Substitutions in a minibinder against a polymerase nucleotidyl transferase domain-containing protein

A helical phenylalanine lay at the heart of the site studied on the target, a polymerase nucleotidyl transferase domain-containing protein from Enterobacteriaceae. With a nearby leucine and a strand methionine, it formed a hydrophobic patch bordered by acidic and other polar side chains.

Target sequence: MMNLSVITEAVCDIILEHCLYGVRVYLFGSALKSIDEANDIDILIVGYVPDVILLRMKINKLQLILPIHLMIISDMEELELDFIENVGGRLLSF

Starting minibinder, 67 residues: SRAALLQILDHLLAQIDPEEPNAEELAAIVKRVKAGEATEADIERARRDGSPDAKLLLTIYNKLQQQ

In silico complex, binder last:
């Protein structure tokens, strides 16, 4: 059984190193309630991601038990949607 | 605005991973939402999907209905 905080910390470290000028990173979906019952880990990145393919490859190398699903939206898209609040996203450490 | 929401649908469509088992069906629903042709069945299917892409689609759809 993997610890949610360990998983999210590892994923966030990779994201924040990749995105030098800063992004906001949130957890949403079923893992917020129970990692043991979740089918995947849903991560929202709000901001600019320079090379999405490379970022996905780096995260896939963690070889976590659960898939990591990355959703990426810009700051302007979030302003239009208020997606974080709509899905109840939790800000991860930064 | 409606134009901004439609552009976000285009970005969503580009983001859907074609290797996901439900990607083709979800992409088709995204296209029908963009065209104003989505049915109640399409929306219910997106709700059952529950994926991050489906959640974003439903968020955009609800905003479009408020226009």
């Amino acid at each position: 059984m993997m610890n949610l905080s360990v998983i999210t910390e590892a994923v966030c470290d990779i994201i924040l190193e990749h995105c030098l000028y800063g992004v906001r990173v949130y957890l949403f979906g079923s893992a917020l309630k129970s990692i043991d019952e979740a089918n995947d880990i849903d991560i929202l990145i709000v901001g600019y991601v320079p090379d999405v393919i490379l970022l996905r490859m780096k995260i896939n190398k963690l070889q976590l038990i659960l898939p990591i699903h990355l959703m990426i939206i810009s700051d302007m898209e979030e302003l239009e949607l208020d997606f974080i609040e709509n899905v109840g996203g939790r800000l991860l450490s930064f | 605005s409606r134009a901004a929401l439609l552009q976000i649908l285009d970005h969503l469509l580009a983001q859907i991973d074609p290797e996901e088992p439900n990607a083709e069906e979800l992409a088709a629903i995204v296209k029908r939402v963009k065209a104003g042709e989505a049915t109640e069945a399409d929306i219910e299917r997106a709700r059952r999907d529950g994926s991050p892409d489906a959640k974003l689609l439903l968020t955009i759809y609800n905003k479009l209905q408020q226009q």

All structures and binding outcomes described here were predicted by computer, and none was measured. The starting design faced the target with helices 1 and 4. Helix 1 ran along target E77, E80 and L81 and reached the strand at I72, while helix 4 covered the patch around target F83, L81 and M71. Each trial was made from the current lead, initially the starting design, and compared with it.

Trial 1 introduced A4G/P52Q/K63R into the binder. A4 in helix 1 had rested against target E80, while in helix 4, P52 had touched target F28 and D42 and K63 had touched L81. Predicted binding was much weaker, and the variant could not be placed reliably on the target. Glutamine may have been too large for position 52, but its effect could not be separated from the others.

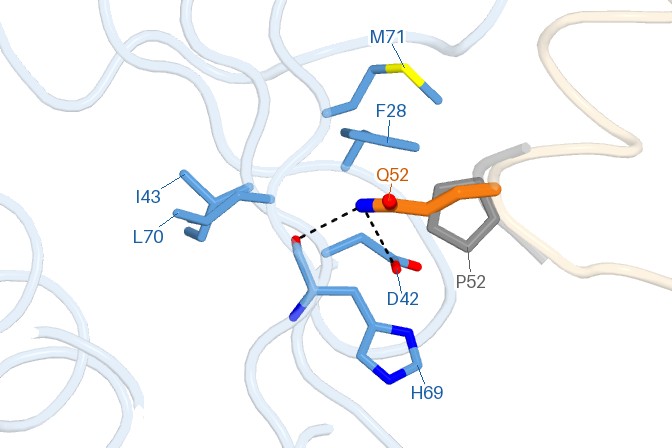
P52Q is shown near target F28, D42 and M71, with the old side chain gray, the new one orange and target residues blue. Throughout, dashed lines are the polar contacts of just the one model drawn; the discussion ignores those that don't recur across predictions.

Trial 2 combined S1L/Q15N/K63R. The backbone of S1 had hydrogen-bonded to target E80, Q15 had hydrogen-bonded to the backbone of target I72, and K63 had lain against L81. The variant came out far behind in the prediction, with no dependable bound structure. Asparagine is one methylene shorter than glutamine and might have fallen short of the strand, although any of the three substitutions could have contributed.

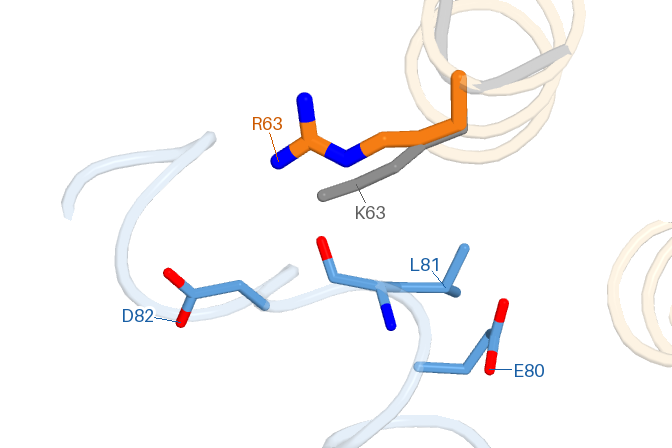
K63R is shown near target E80, L81 and D82, with the variant laid onto the earlier design's pose.

In trial 3, D53N altered a helix 4 aspartate that had only grazed target M71. The substitution was expected to hurt binding. Asparagine made the same marginal contact, so packing did not explain the result; loss of the negative charge was a possible cause.

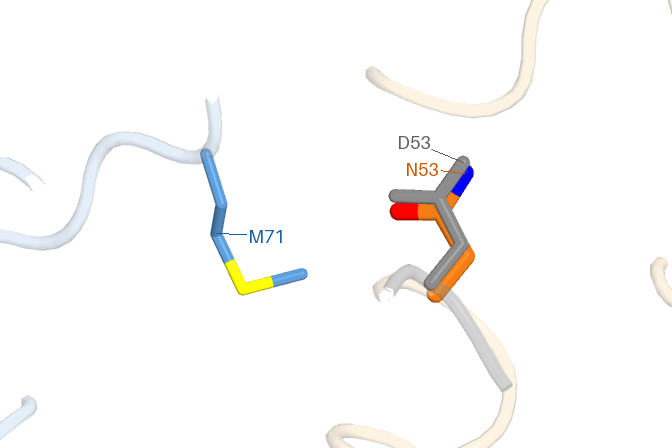
D53N is shown beside target M71.

Trial 4 made the single substitution P52K at the proline that sat against target F28 and D42. It was predicted to impair binding severely, and no trustworthy arrangement of the complex emerged. Although lysine could in principle pair with D42, its long side chain probably found too little room so close to the target's strands.

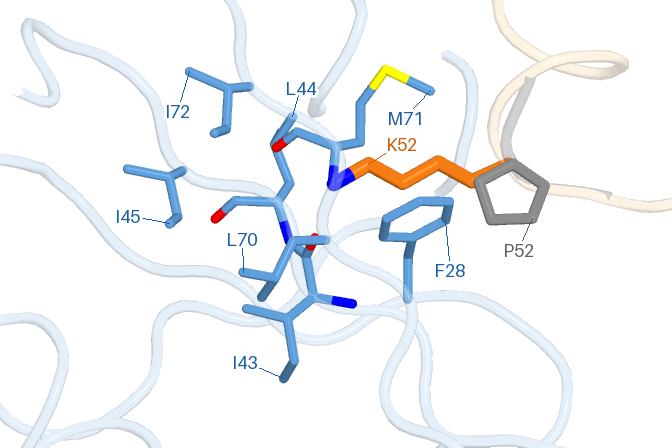
P52K is overlaid on the earlier design's pose, near target F28, L44 and M71.

Trial 5, Q15L, replaced the helix 1 glutamine that hydrogen-bonded to the backbone of target I72. Predicted binding fell sharply, and the binder's position became uncertain. Leucine has no polar side-chain group to offer a strand backbone, which suggested that the glutamine amide helped anchor this end of the helix.

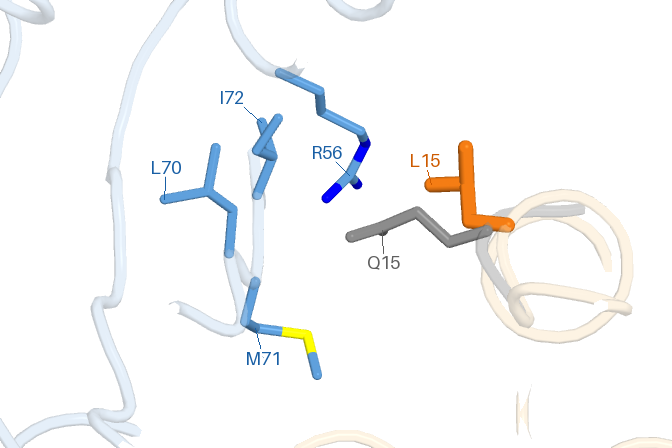
Q15L is overlaid on the earlier design's pose, near target R56, M71 and I72.

Trial 6 tested T59Y in helix 4, where threonine had contacted target L81, F83 and N86 and formed a hydrogen bond with N86. This was expected to hurt binding greatly. New contacts could not be assigned with confidence, but a large aromatic ring probably could not fit where the compact threonine had served both polar and nonpolar neighbours.

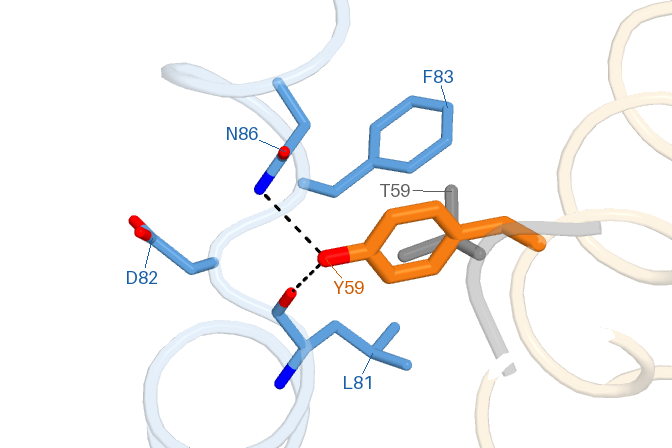
T59Y is shown with target L81, D82, F83 and N86.

Trial 7 brought together I8N/K55M/K63A. I8 had lain against target E77, E80 and L81, K55 against F28, F83 and V87, and K63 against L81. The combination came out behind in the prediction and gave no reliable docked structure. Packing near target L81 may have suffered, but with both helices altered, no single substitution could be blamed.

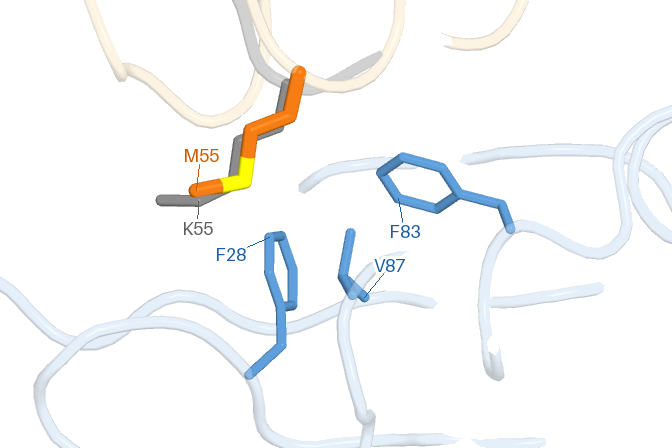
K55M is shown with target F28, F83 and V87.

In trial 8, D53E changed the aspartate that lay at the fringe of target M71. Predicted binding was stronger, and the variant became the current lead. E53 hydrogen-bonded to target H69 and packed against H69 and M71. The extra methylene apparently carried the carboxylate to a partner that neither aspartate nor asparagine had reached.

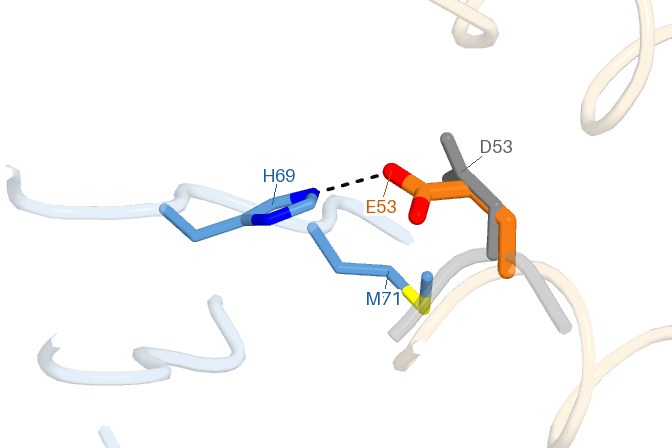
D53E is shown beside target H69 and M71.

Trial 9 added P52A to the D53E design, in which the proline touched target F28, D42, H69 and M71. The substitution was predicted to improve binding and was carried forward. A52 retained these contacts except that with H69. Elsewhere, binder Q15 gained packing against target M71 and binder T59 against N86, while binder L56 lost touch with M71. Given the results with lysine and, less directly, glutamine, a small side chain seemed to let helix 4 settle more favorably.

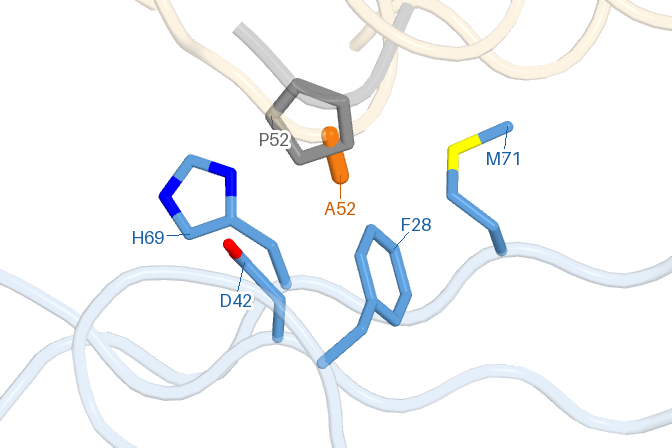
P52A is shown among target F28, D42, H69 and M71.

Trial 10 made I8V at the helix 1 isoleucine that contacted target E77, E80 and L81. Binding was predicted to be weaker than for the current lead. Valine, shorter by one carbon, reached only E77. In this background, the packing against E80 and L81 appeared to have been lost without any compensating contact.

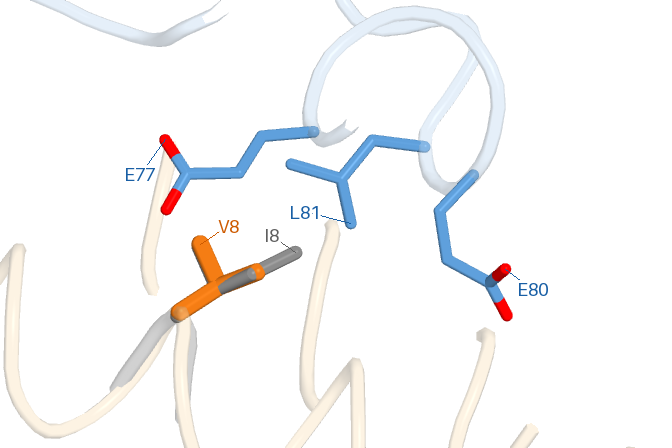
I8V is shown facing target E77, E80 and L81.

Trial 11 applied S1R/I8L/K63R. S1 had bonded through its backbone to target E80, I8 had touched E77, E80 and L81, and K63 had touched L81. The prediction placed this variant behind the current lead. R1 added a salt bridge to target E80, R63 added a hydrogen bond to the L81 backbone, and binder A52 and E53 picked up contacts with target H69. However, neither L8 nor A4 packed against target E80. That loss may have outweighed the new polar contacts, which often contribute little when exposed to water, though the individual effects were unresolved.

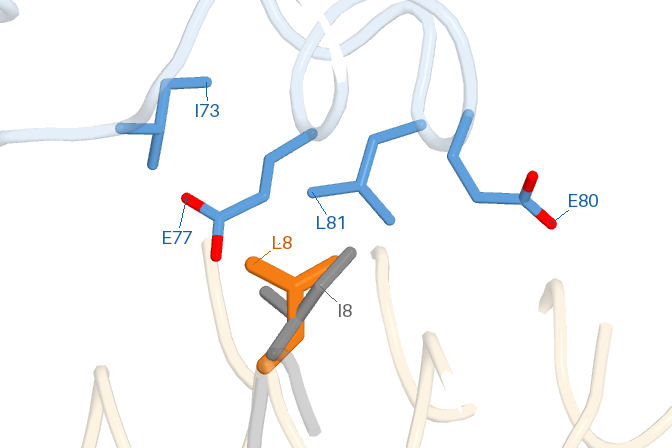
I8L is shown with target I73, E77, E80 and L81.

Trial 12 introduced L56M in helix 4, where the leucine of the current lead contacted only target F83. The variant came out ahead in the prediction, so L56M was retained alongside P52A/D53E. Methionine kept the F83 contact and extended to target M71 and I73. Its flexible, unbranched side chain probably spanned the hydrophobic surface between helix and strand more readily than leucine could.

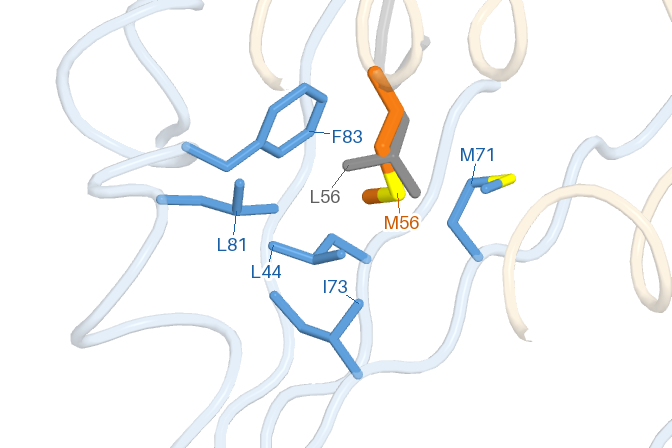
L56M is shown among target L44, M71, I73, L81 and F83.

In trial 13, K55V replaced the lysine that lay across target F28, F83 and V87. Predicted binding was essentially unchanged, and the substitution was not kept. Valine touched only F83, suggesting that the lysine's contacts with F28 and V87 added little on balance.

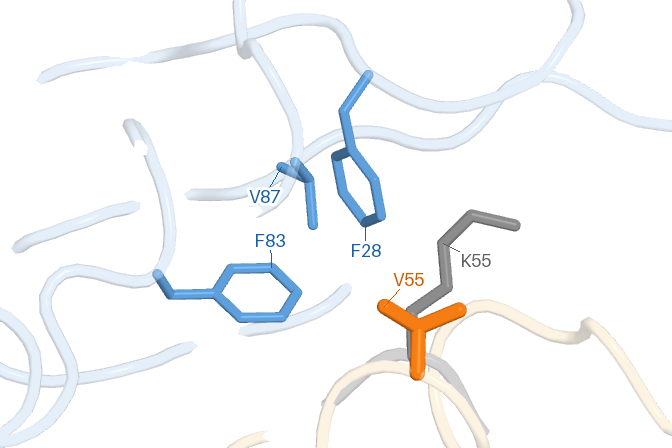
K55V is shown near target F28, F83 and V87.

Trial 14, M56Y, exchanged the methionine that contacted target M71, I73 and F83. The change was predicted to impair binding. Tyrosine preserved those contacts, added target L81 and hydrogen-bonded to E77. Elsewhere, however, binder A4 lost target E80, A52 lost D42, and Q15 lost a hydrogen bond that it made to target R56 in the current lead. The rigid ring may have shifted the binder, gaining local contacts at the expense of distant ones.

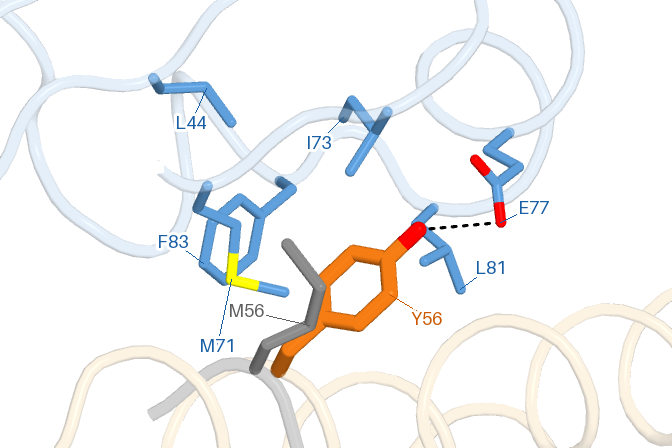
M56Y is shown with target M71, I73, E77, L81 and F83.

Trial 15 comprised H11R/A27E/A38T. H11 in helix 1 had hydrogen-bonded to target E77, whereas A27 in helix 2 and A38 in a loop had no consistent contact with the target. The variant came out about level in the prediction, and the current lead stood. R11 packed against E77, formed a salt bridge with it and hydrogen-bonded to the backbone of target I72, while binder T59 lost its packing against N86. E27 and T38 stayed out of the interface. The gains may have been offset by that loss or by the cost of ordering a long arginine.

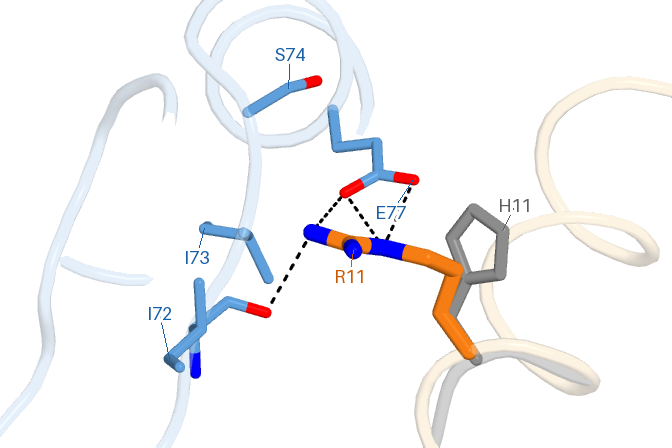
H11R is shown near target I72, I73, S74 and E77.

Trial 16 placed A3P/A4G/I8A in helix 1. A3 had made no lasting target contact, A4 had touched target E80, and I8 had touched E77, E80 and L81. Together the substitutions were expected to help binding, and all three entered the current lead. P3 and G4 did not engage the target, and A8 only brushed E77. Binder S1 gained a further hydrogen bond to target E80 and H11 gained packing against E77, while binder L5, K55 and T59 lost packing against target E80, F28 and N86, respectively. These contacts did not readily explain the gain, especially since shortening I8 to valine had been unfavorable. Proline and glycine may have reshaped the start of the helix to suit its polar contacts, but no substitution could be credited individually.

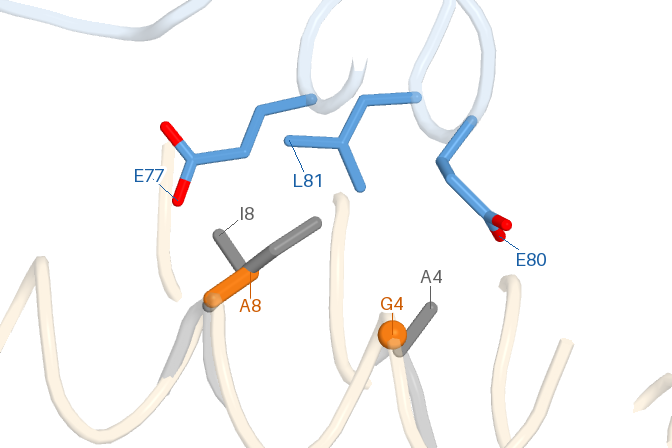
I8A and A4G are shown facing target E77, E80 and L81.

Trial 17 made M56E at the methionine lying against target M71, I73 and F83. Predicted binding was far weaker, and the substitution was dropped. Glutamate contacted target M71, L81 and F83 but no longer I73. Burying a carboxylate among nonpolar side chains, with no partner to replace its surrounding water, was the likely penalty.

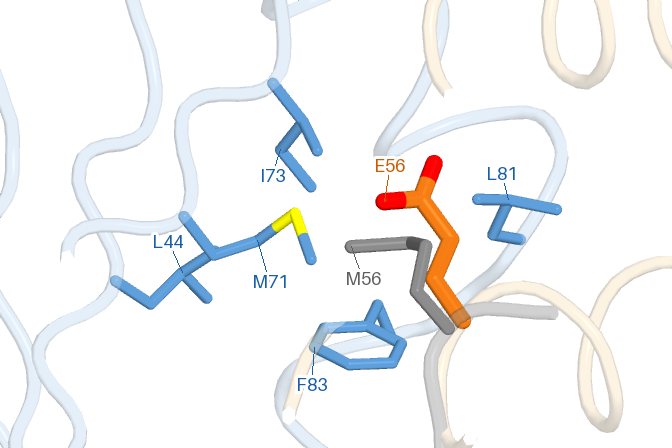
M56E is shown among target L44, M71, I73, L81 and F83.

The best design overall was that of trial 16, carrying A3P/A4G/I8A/P52A/D53E/L56M. Its predicted binding was much stronger than that of the starting design, and its interface was modelled with confidence.

Final sequence: SRPGLLQALDHLLAQIDPEEPNAEELAAIVKRVKAGEATEADIERARRDGSAEAKMLLTIYNKLQQQ

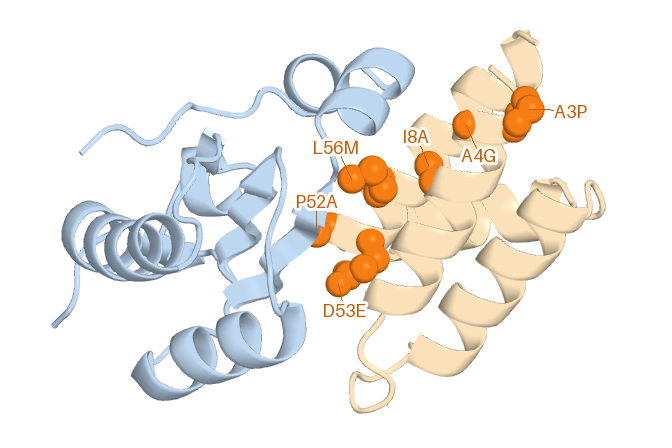
The whole final complex is shown with the target pale blue, the binder pale orange and side chains that differ from the start as orange spheres.

Taken together, the predictions favored a helix 4 closely fitted to the target's hydrophobic patch. Binder position 56 did best with a flexible, nonpolar methionine reaching target M71, I73 and F83. Position 52 favored a small alanine against target F28 and D42, and position 53 a glutamate long enough to bond to H69. A compact threonine suited position 59, packing against target L81 and F83 while bonding to N86. Position 55 accepted either lysine or valine. Binder I60 and K63 also covered target L81, but neither was varied alone.

On helix 1, the predictions favored polar anchors: Q15 bonded to target R56 and the I72 backbone, H11 to E77, and S1 to E80. Arginine appeared tolerable at position 11, and alanine at position 8 was supported only in the company of A3P/A4G. The single substitutions to avoid were lysine at 52, asparagine at 53, glutamate or tyrosine at 56, tyrosine at 59, leucine at 15 and valine at 8. Additional contacts did not by themselves bring stronger predicted binding, which seemed to depend more on side chains whose size and polarity matched their place on the target.